# Editing a minibinder against a Paenibacillus ACT domain

A protein surface that mixes greasy side chains, charged groups and exposed strand backbone poses a chemical problem. A binder has to cover the nonpolar parts while finding partners for any polar groups it takes away from water. Here the surface belonged to an ACT domain-containing protein from Paenibacillus, and the binder had 93 residues.

Target sequence: MRTHVLSILLERRPQALQRVTGLLSRGNVDVERWVLGMGDEKDEWQVVLAIRADNTGLNWLIQRLDRQLEVTTVTCCDWKDPEIREWVSRVTGLPCERED

Starting binder: NSYFPHGLLAVFQVKPGGELRRILQSKKGLDEDKERKLKLLINFIKKDGEVIDITVVAEISPKQIPDLIKDLMEKYGIKPEDVAMVMVNEIPQ

In silico complex, binder last:
Amino acid sequence: MRTHVLSILLERRPQALQRVTGLLSRGNVDVERWVLGMGDEKDEWQVVLAIRADNTGLNWLIQRLDRQLEVTTVTCCDWKDPEIREWVSRVTGLPCERED
Amino acid sequence: NSYFPHGLLAVFQVKPGGELRRILQSKKGLDEDKERKLKLLINFIKKDGEVIDITVVAEISPKQIPDLIKDLMEKYGIKPEDVAMVMVNEIPQ
């Protein structure tokens, strides 16, 4: 089990969020943080997730997210990269503690 | 001991009549009865795609959060039939 950060760009529709939420509830993942913001376009949302999962759970989730028609992009971020941590703090507005 | 000691508590769907159905929760869940100081960011995601963000500080138990959500909808004139989802995050004091 490790912490992963996912960036999800999706259509700005409640149904898209409901589908993402459903996949998270069905997956073998622990959602630690979910931040909802505007995407690069005004008709998109960006969801930044911090989750704990093993490789099987993470791969399952990414595969299912990629299949959603309303999901534009899924990026799995290297949380140990200092540049990624700075970006996550900026996007979420919240401090991130070090993984042990 | 999670990597993000403050974060998502729950996500609710709003049913007709204003009932909240929990569709996701963190492992901590909402079953704690003991009151404590909570700082919450609550996102009301409306069916038309508008998002209403409310930050609230309250001395309540996590189990009372669904009741708090209903009170906030009344206080801010948010009609339950207009809301698709409610997201609740605990944020640092």
């Amino acid at each position: 089990m490790r912490t992963h950060v996912l960036s999800i760009l999706l259509e700005r529709r409640p149904q898209a969020l409901q589908r993402v939420t459903g996949l998270l509830s069905r997956g073998n993942v622990d959602v630690e943080r979910w931040v909802l913001g505007m995407g690069d376009e005004k008709d998109e949302w960006q969801v930044v997730l911090a989750i704990r999962a093993d490789n099987t759970g993470l791969n399952w989730l990414i595969q299912r997210l990629d299949r959603q028609l309303e999901v534009t992009t899924v990026t799995c971020c290297d949380w140990k990269d200092p540049e990624i941590r700075e970006w996550v703090s900026r996007v979420t507005g919240l401090p991130c503690e070090r993984e042990d | 001991n999670s990597y993000f000691p403050h974060g998502l508590l729950a996500v609710f769907q709003v049913k007709p009549g204003g009932e909240l159905r929990r569709i996701l929760q963190s492992k901590k869940g909402l079953d704690e009865d003991k009151e404590r100081k909570l700082k919450l960011l609550i996102n009301f995601i409306k069916k038309d795609g508008e998002v209403i963000d409310i930050t609230v500080v309250a001395e309540i138990s996590p189990k009372q959060i669904p009741d708090l959500i209903k009170d906030l909808m009344e206080k801010y004139g948010i009609k339950p039939e207009d809301v698709a989802m409610v997201m609740v995050n605990e944020i640092p004091q």

Nothing was measured experimentally; all structures and binding effects are computational predictions. Each trial edited the baseline, the best design up to that point, and was compared with it.

## Trial 1: Y3F, L24H, I91L

The thing to know about these edits is that they weakened the predicted interaction. Y3F removed a hydroxyl from a residue that had hydrogen-bonded to target W79, L24H put a polar ring beside target L24 and W34, and I91L reshaped a contact with target L94. The variant could not be placed reliably, leaving the cause open.

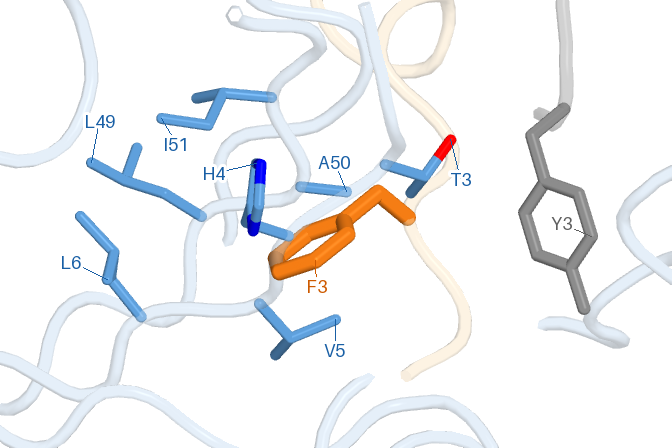
Y3F overlaid on the earlier pose near target T3 and V5, with the old side chain gray, the new one orange and target residues blue. These views use one predicted model apiece and draw its polar contacts as dashes; the text counts only contacts that most of the models share.

## Trial 2: P5T, K46Q, M85K

This binder was predicted to be looser than the baseline. Binder P5 had rested against target E97, K46 had grazed target P14, and M85 had covered target L17 and Q18. A charge beside that leucine may have been costly, but no dependable structure emerged.

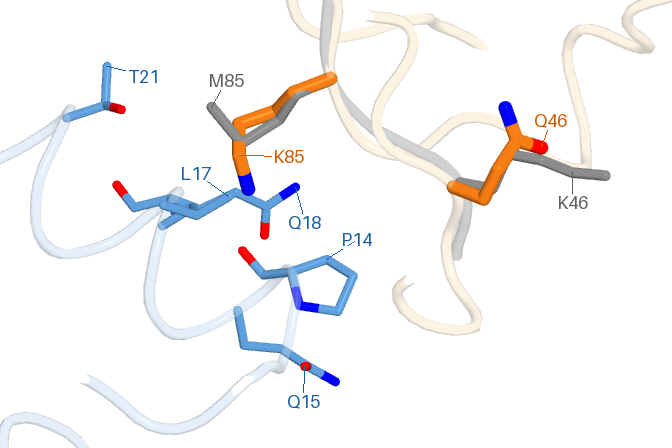
M85K and K46Q overlaid on the earlier pose near target P14, L17 and Q18.

## Trial 3: G7W

With G7W in place, the modelled binder appeared to outbind the baseline by a wide margin. Glycine had only brushed target E32 and R33, whereas tryptophan lay against both, plausibly because its broad ring covered the carbon stems of those charged side chains. Binder F4 also traded target E32 and W79 for V5, V48 and V88. The edit was kept.

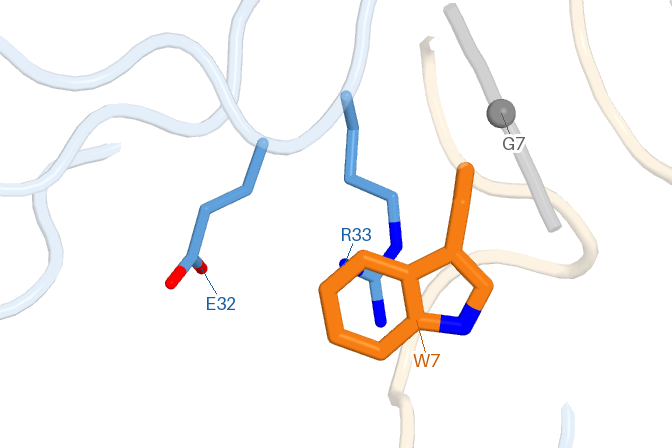
G7W beside target E32 and R33.

## Trial 4: L8N, G49V, A84V, M87Y

On evaluation, predicted binding was far weaker, with no trustworthy pose. Binder L8 had nestled against target V31, R33 and W34, a largely nonpolar setting that probably suited asparagine poorly. The other edits added bulk near target R12, P14 and W34, so no single edit could be blamed.

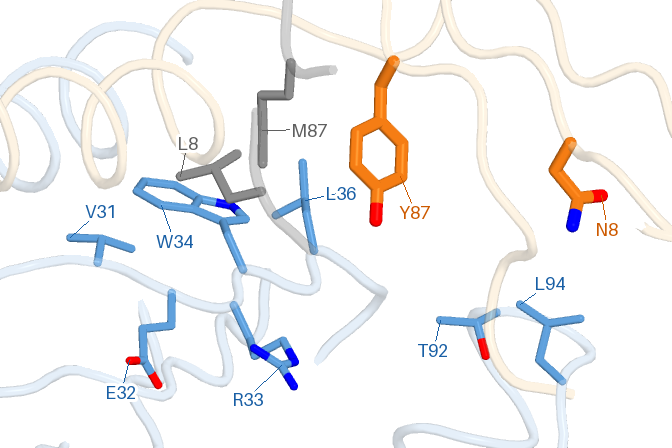
M87Y and L8N overlaid on the earlier pose near target V31, W34 and L36.

## Trial 5: Q13N, L24F, G49S

These edits greatly weakened the predicted interaction. Binder L24 had fitted against target T21, L24, S25 and W34, where a rigid ring may have been awkward. Binder Q13 had skimmed target Q18, and G49 had made a backbone hydrogen bond to target R12. The new contacts were unresolved.

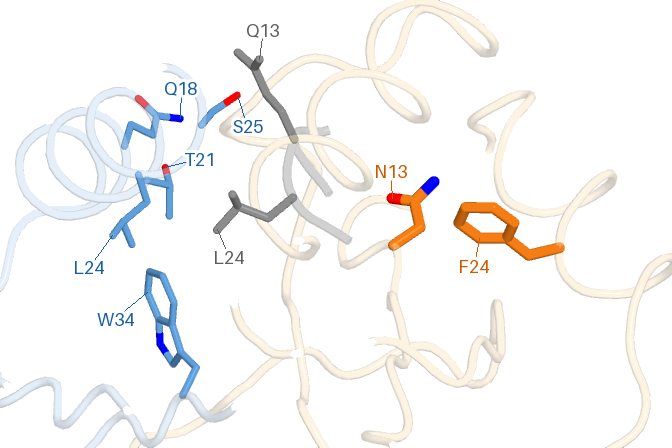
L24F and Q13N overlaid on the earlier pose near target Q18, T21 and W34.

## Trial 6: P5S, F12Y, N43A, G49A

This binder was predicted to be much tighter than the baseline. Binder A49 retained the backbone hydrogen bond to target R12 and added packing against target R12 and W45. Serine at binder position 5 gave up most of proline's contact with target V88, T92 and L94, while binder positions 12 and 43 made no lasting contact before or after. The methyl at 49 was a plausible contributor, though never tested alone. All four edits were kept.

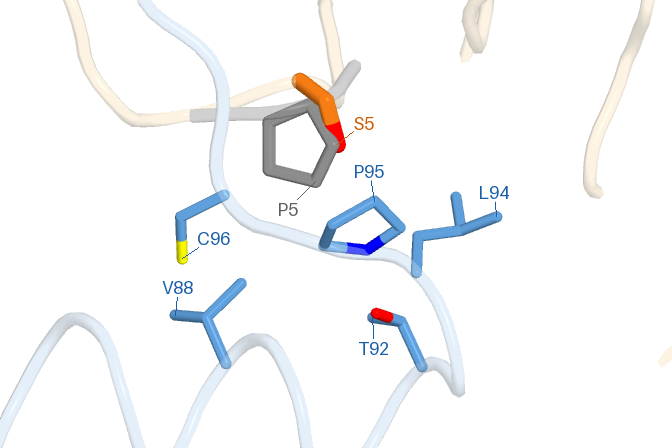
P5S near target V88, T92, L94 and P95.

## Trial 7: I23L, A49V, N89V

With these edits, the modelled binder fell far short of the baseline and had no reliable placement. Valine may have crowded alanine's spot against target R12 and W45. However, binder I23 had contacted target T21 and S25, and N89 had lightly touched target W34, so those edits could also have mattered.

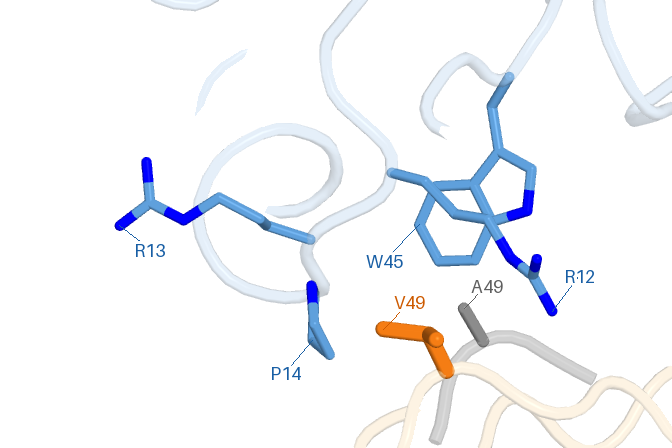
A49V beside target R12 and W45.

## Trial 8: K47Y, A49S, M85I

Once evaluated, this variant was expected to bind far more weakly. Binder M85 had stretched across target L17, Q18 and T21, a reach that branched isoleucine might not match. A49S added a hydroxyl beside target W45, and K47Y a ring near target P14. Their separate effects and the new pose stayed uncertain.

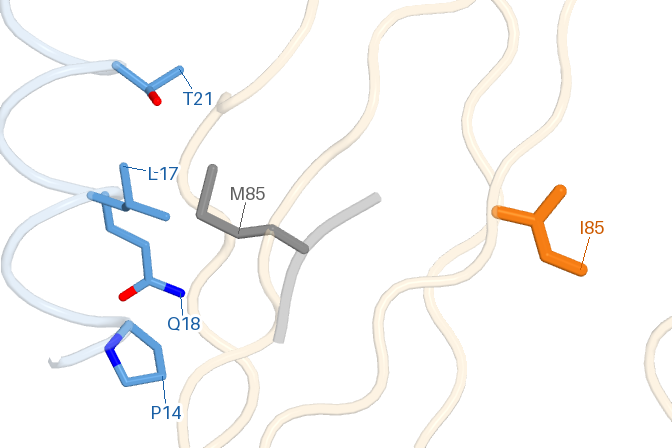
M85I overlaid on the earlier pose near target L17, Q18 and T21.

## Trial 9: K46L

The thing to know about K46L is that it sharply weakened the predicted interaction. Both lysine and leucine merely grazed target P14. Yet the binder shifted: its I23 and L24 lost contact with target T21, and its K27 lost a salt bridge to target D30. The local contacts did not explain the shift.

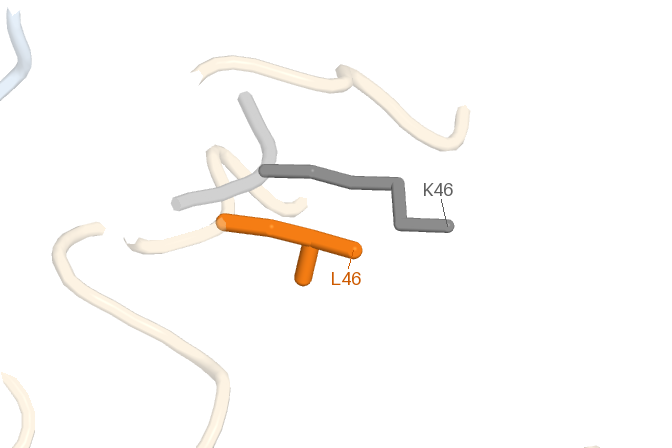
K46L, with no target residue close enough to draw.

## Trial 10: A49I

A49I gave a binder predicted to be much looser than the baseline. Alanine had sat against target R12 and W45 while its backbone bonded to R12. No credible pose emerged for isoleucine, but this lone edit suggested there was little room for a larger, branched side chain.

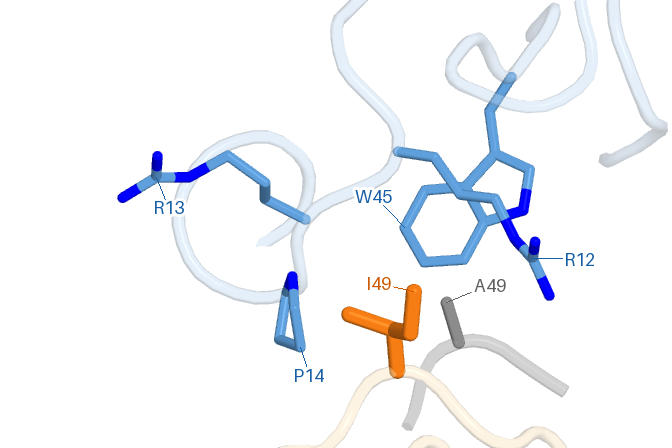
A49I beside target R12 and W45.

## Trial 11: I23V, Q25M, I45V

With these edits in place, the modelled binder appeared to outbind the baseline. Binder V23 retained a backbone hydrogen bond to target S25 but lost target T21. Binder V45 still met target L17 and W45 but no longer L36, and binder position 25 stayed off the interface. Although binder Y3 gained contact with target T3, the contacts did not clearly explain the improvement. All three edits were carried forward.

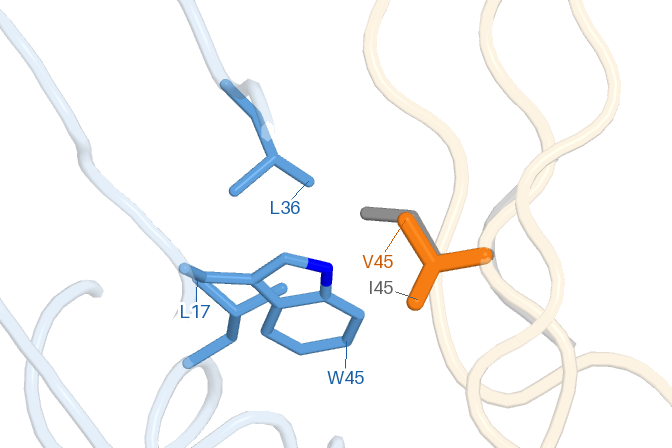
I45V near target L17, L36 and W45.

## Trial 12: S2A, E50D, M87W

On evaluation, predicted binding was far weaker and the pose uncertain. Binder S2 had hydrogen-bonded to target R33, and E50 had only brushed target R12. Flexible binder M87 had lain against target W34 and L36, where tryptophan may have been too bulky.

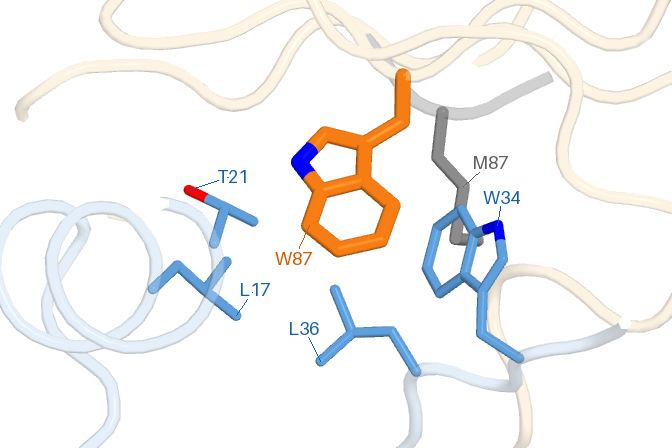
M87W near target W34 and L36.

## Trial 13: Y3W, F4V, K27Q, A49V

This combination greatly weakened the predicted interaction, leaving no dependable structure. Y3W enlarged a ring beside target W79, and F4V shrank a side chain against target R33, V48 and V88. K27Q removed the charge paired with target D30, while A49V again added bulk near target W45. Any of these could have contributed.

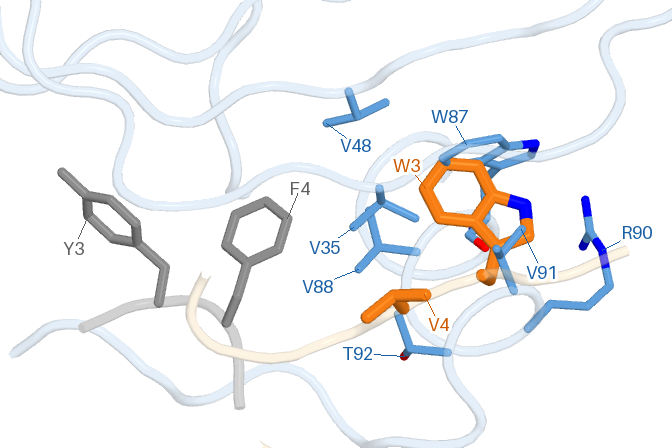
Y3W and F4V overlaid on the earlier pose near target V35, V48 and V88.

## Trial 14: L8H

L8H left the binder much looser than the baseline in the prediction. Leucine had contacted target V31, R33 and W34 while its backbone hydrogen-bonded to that of target E32. Histidine held none of these contacts, and binder S2 and S5 lost hydrogen bonds too. A polar ring apparently could not replace leucine's nonpolar fit.

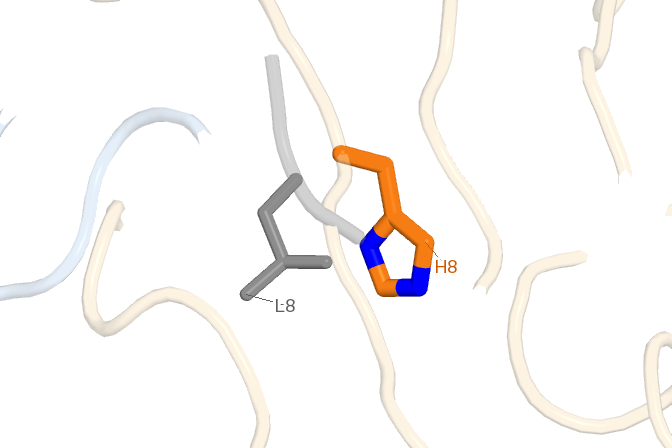
L8H with the old binder overlaid on the new pose and no target residue close enough to draw.

## Trial 15: M85A

With M85A in place, the modelled binder appeared to underperform the baseline badly. Alanine lost methionine's contacts with target L17, Q18 and T21, suggesting that side-chain reach mattered here. Binder K27 gained a hydrogen bond to the backbone of target V29, but binder S2, Y3 and S5 each lost contact elsewhere.

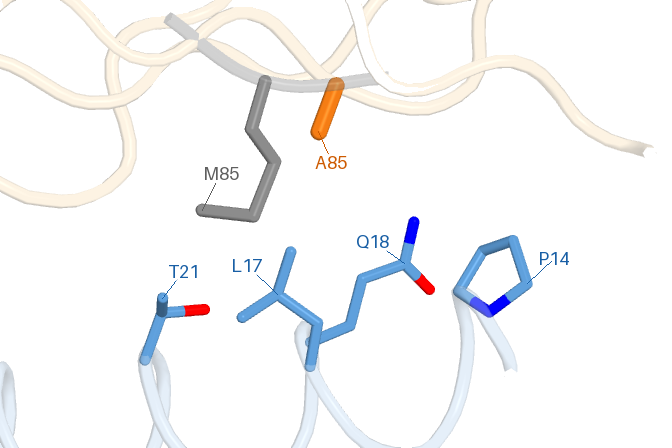
M85A near target L17, Q18 and T21.

## Trial 16: W7Y, V23I, V51P, P92L

Once evaluated, this variant was expected to bind far more weakly, and it could not be positioned reliably. W7Y shrank the ring against target R33, V23I restored an earlier residue near target S25, and P92L altered a contact with target L94. V51P put proline in a binder strand, which may have disrupted backbone hydrogen bonding.

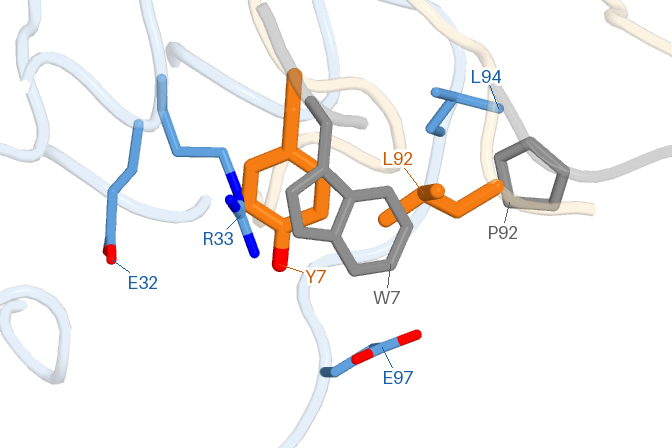
W7Y and P92L overlaid on the earlier pose near target R33 and L94.

## Trial 17: S2F, W7S, K46L, E50D

These edits sharply weakened the predicted interaction. Binder S2 had hydrogen-bonded to target R33, and W7 had leaned on it. Both were replaced, E50D shortened a side chain near target R12, and K46L had already fared poorly alone. With the new pose unresolved, their effects could not be separated.

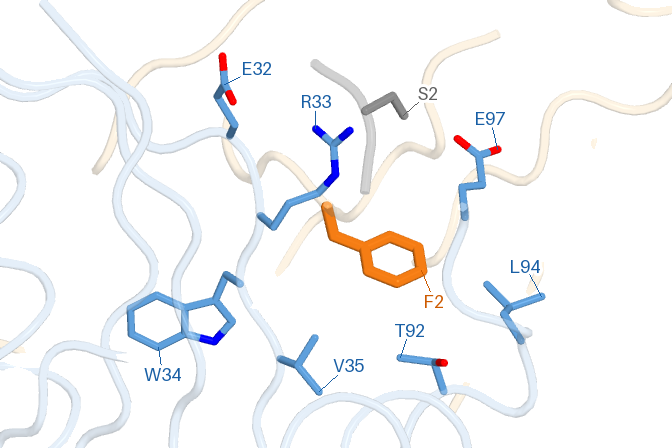
S2F overlaid on the earlier pose near target R33 and E97.

## The resulting design

The best design came from trial 11 and carried P5S, G7W, F12Y, I23V, Q25M, N43A, I45V and G49A. It had a confidently modelled interface and was predicted to bind far better than the start.

Final binder: NSYFSHWLLAVYQVKPGGELRRVLMSKKGLDEDKERKLKLLIAFVKKDAEVIDITVVAEISPKQIPDLIKDLMEKYGIKPEDVAMVMVNEIPQ

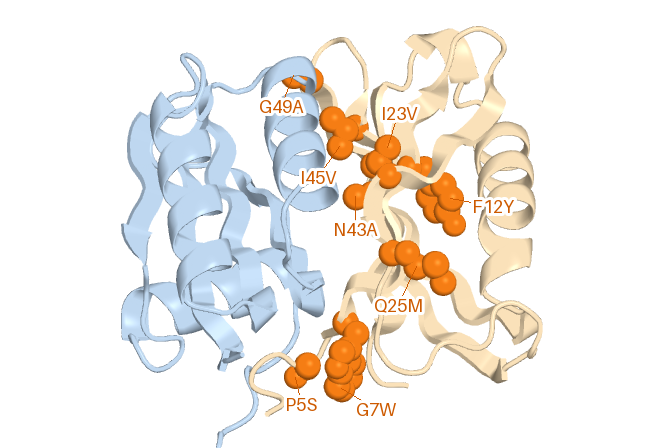
The final complex, with the target pale blue, the binder pale orange and side chains that differ from the start as orange spheres.

## What this target wants from a binder

The predictions most clearly favored four binder positions, each tested by a lone edit. These were a broad tryptophan at 7 against target R33, a nonpolar leucine at 8 against target V31 and W34, a small alanine at 49 beside target R12 and W45, and a long methionine at 85 across target L17, Q18 and T21.

The favored design also had aromatic Y3 and F4 against target W79 and V88 respectively, and nonpolar L24, V45 and M87 against target L24, L17 and W34. Its K27 and K28 formed salt bridges with target D30 and E32. Support for these was softer, resting on modelled contacts and combined edits.

The predictions argued against a polar residue at binder position 8, branched bulk at 49 and truncation at 85. They also disfavored leucine in place of binder K46, even though that lysine hardly reached the target.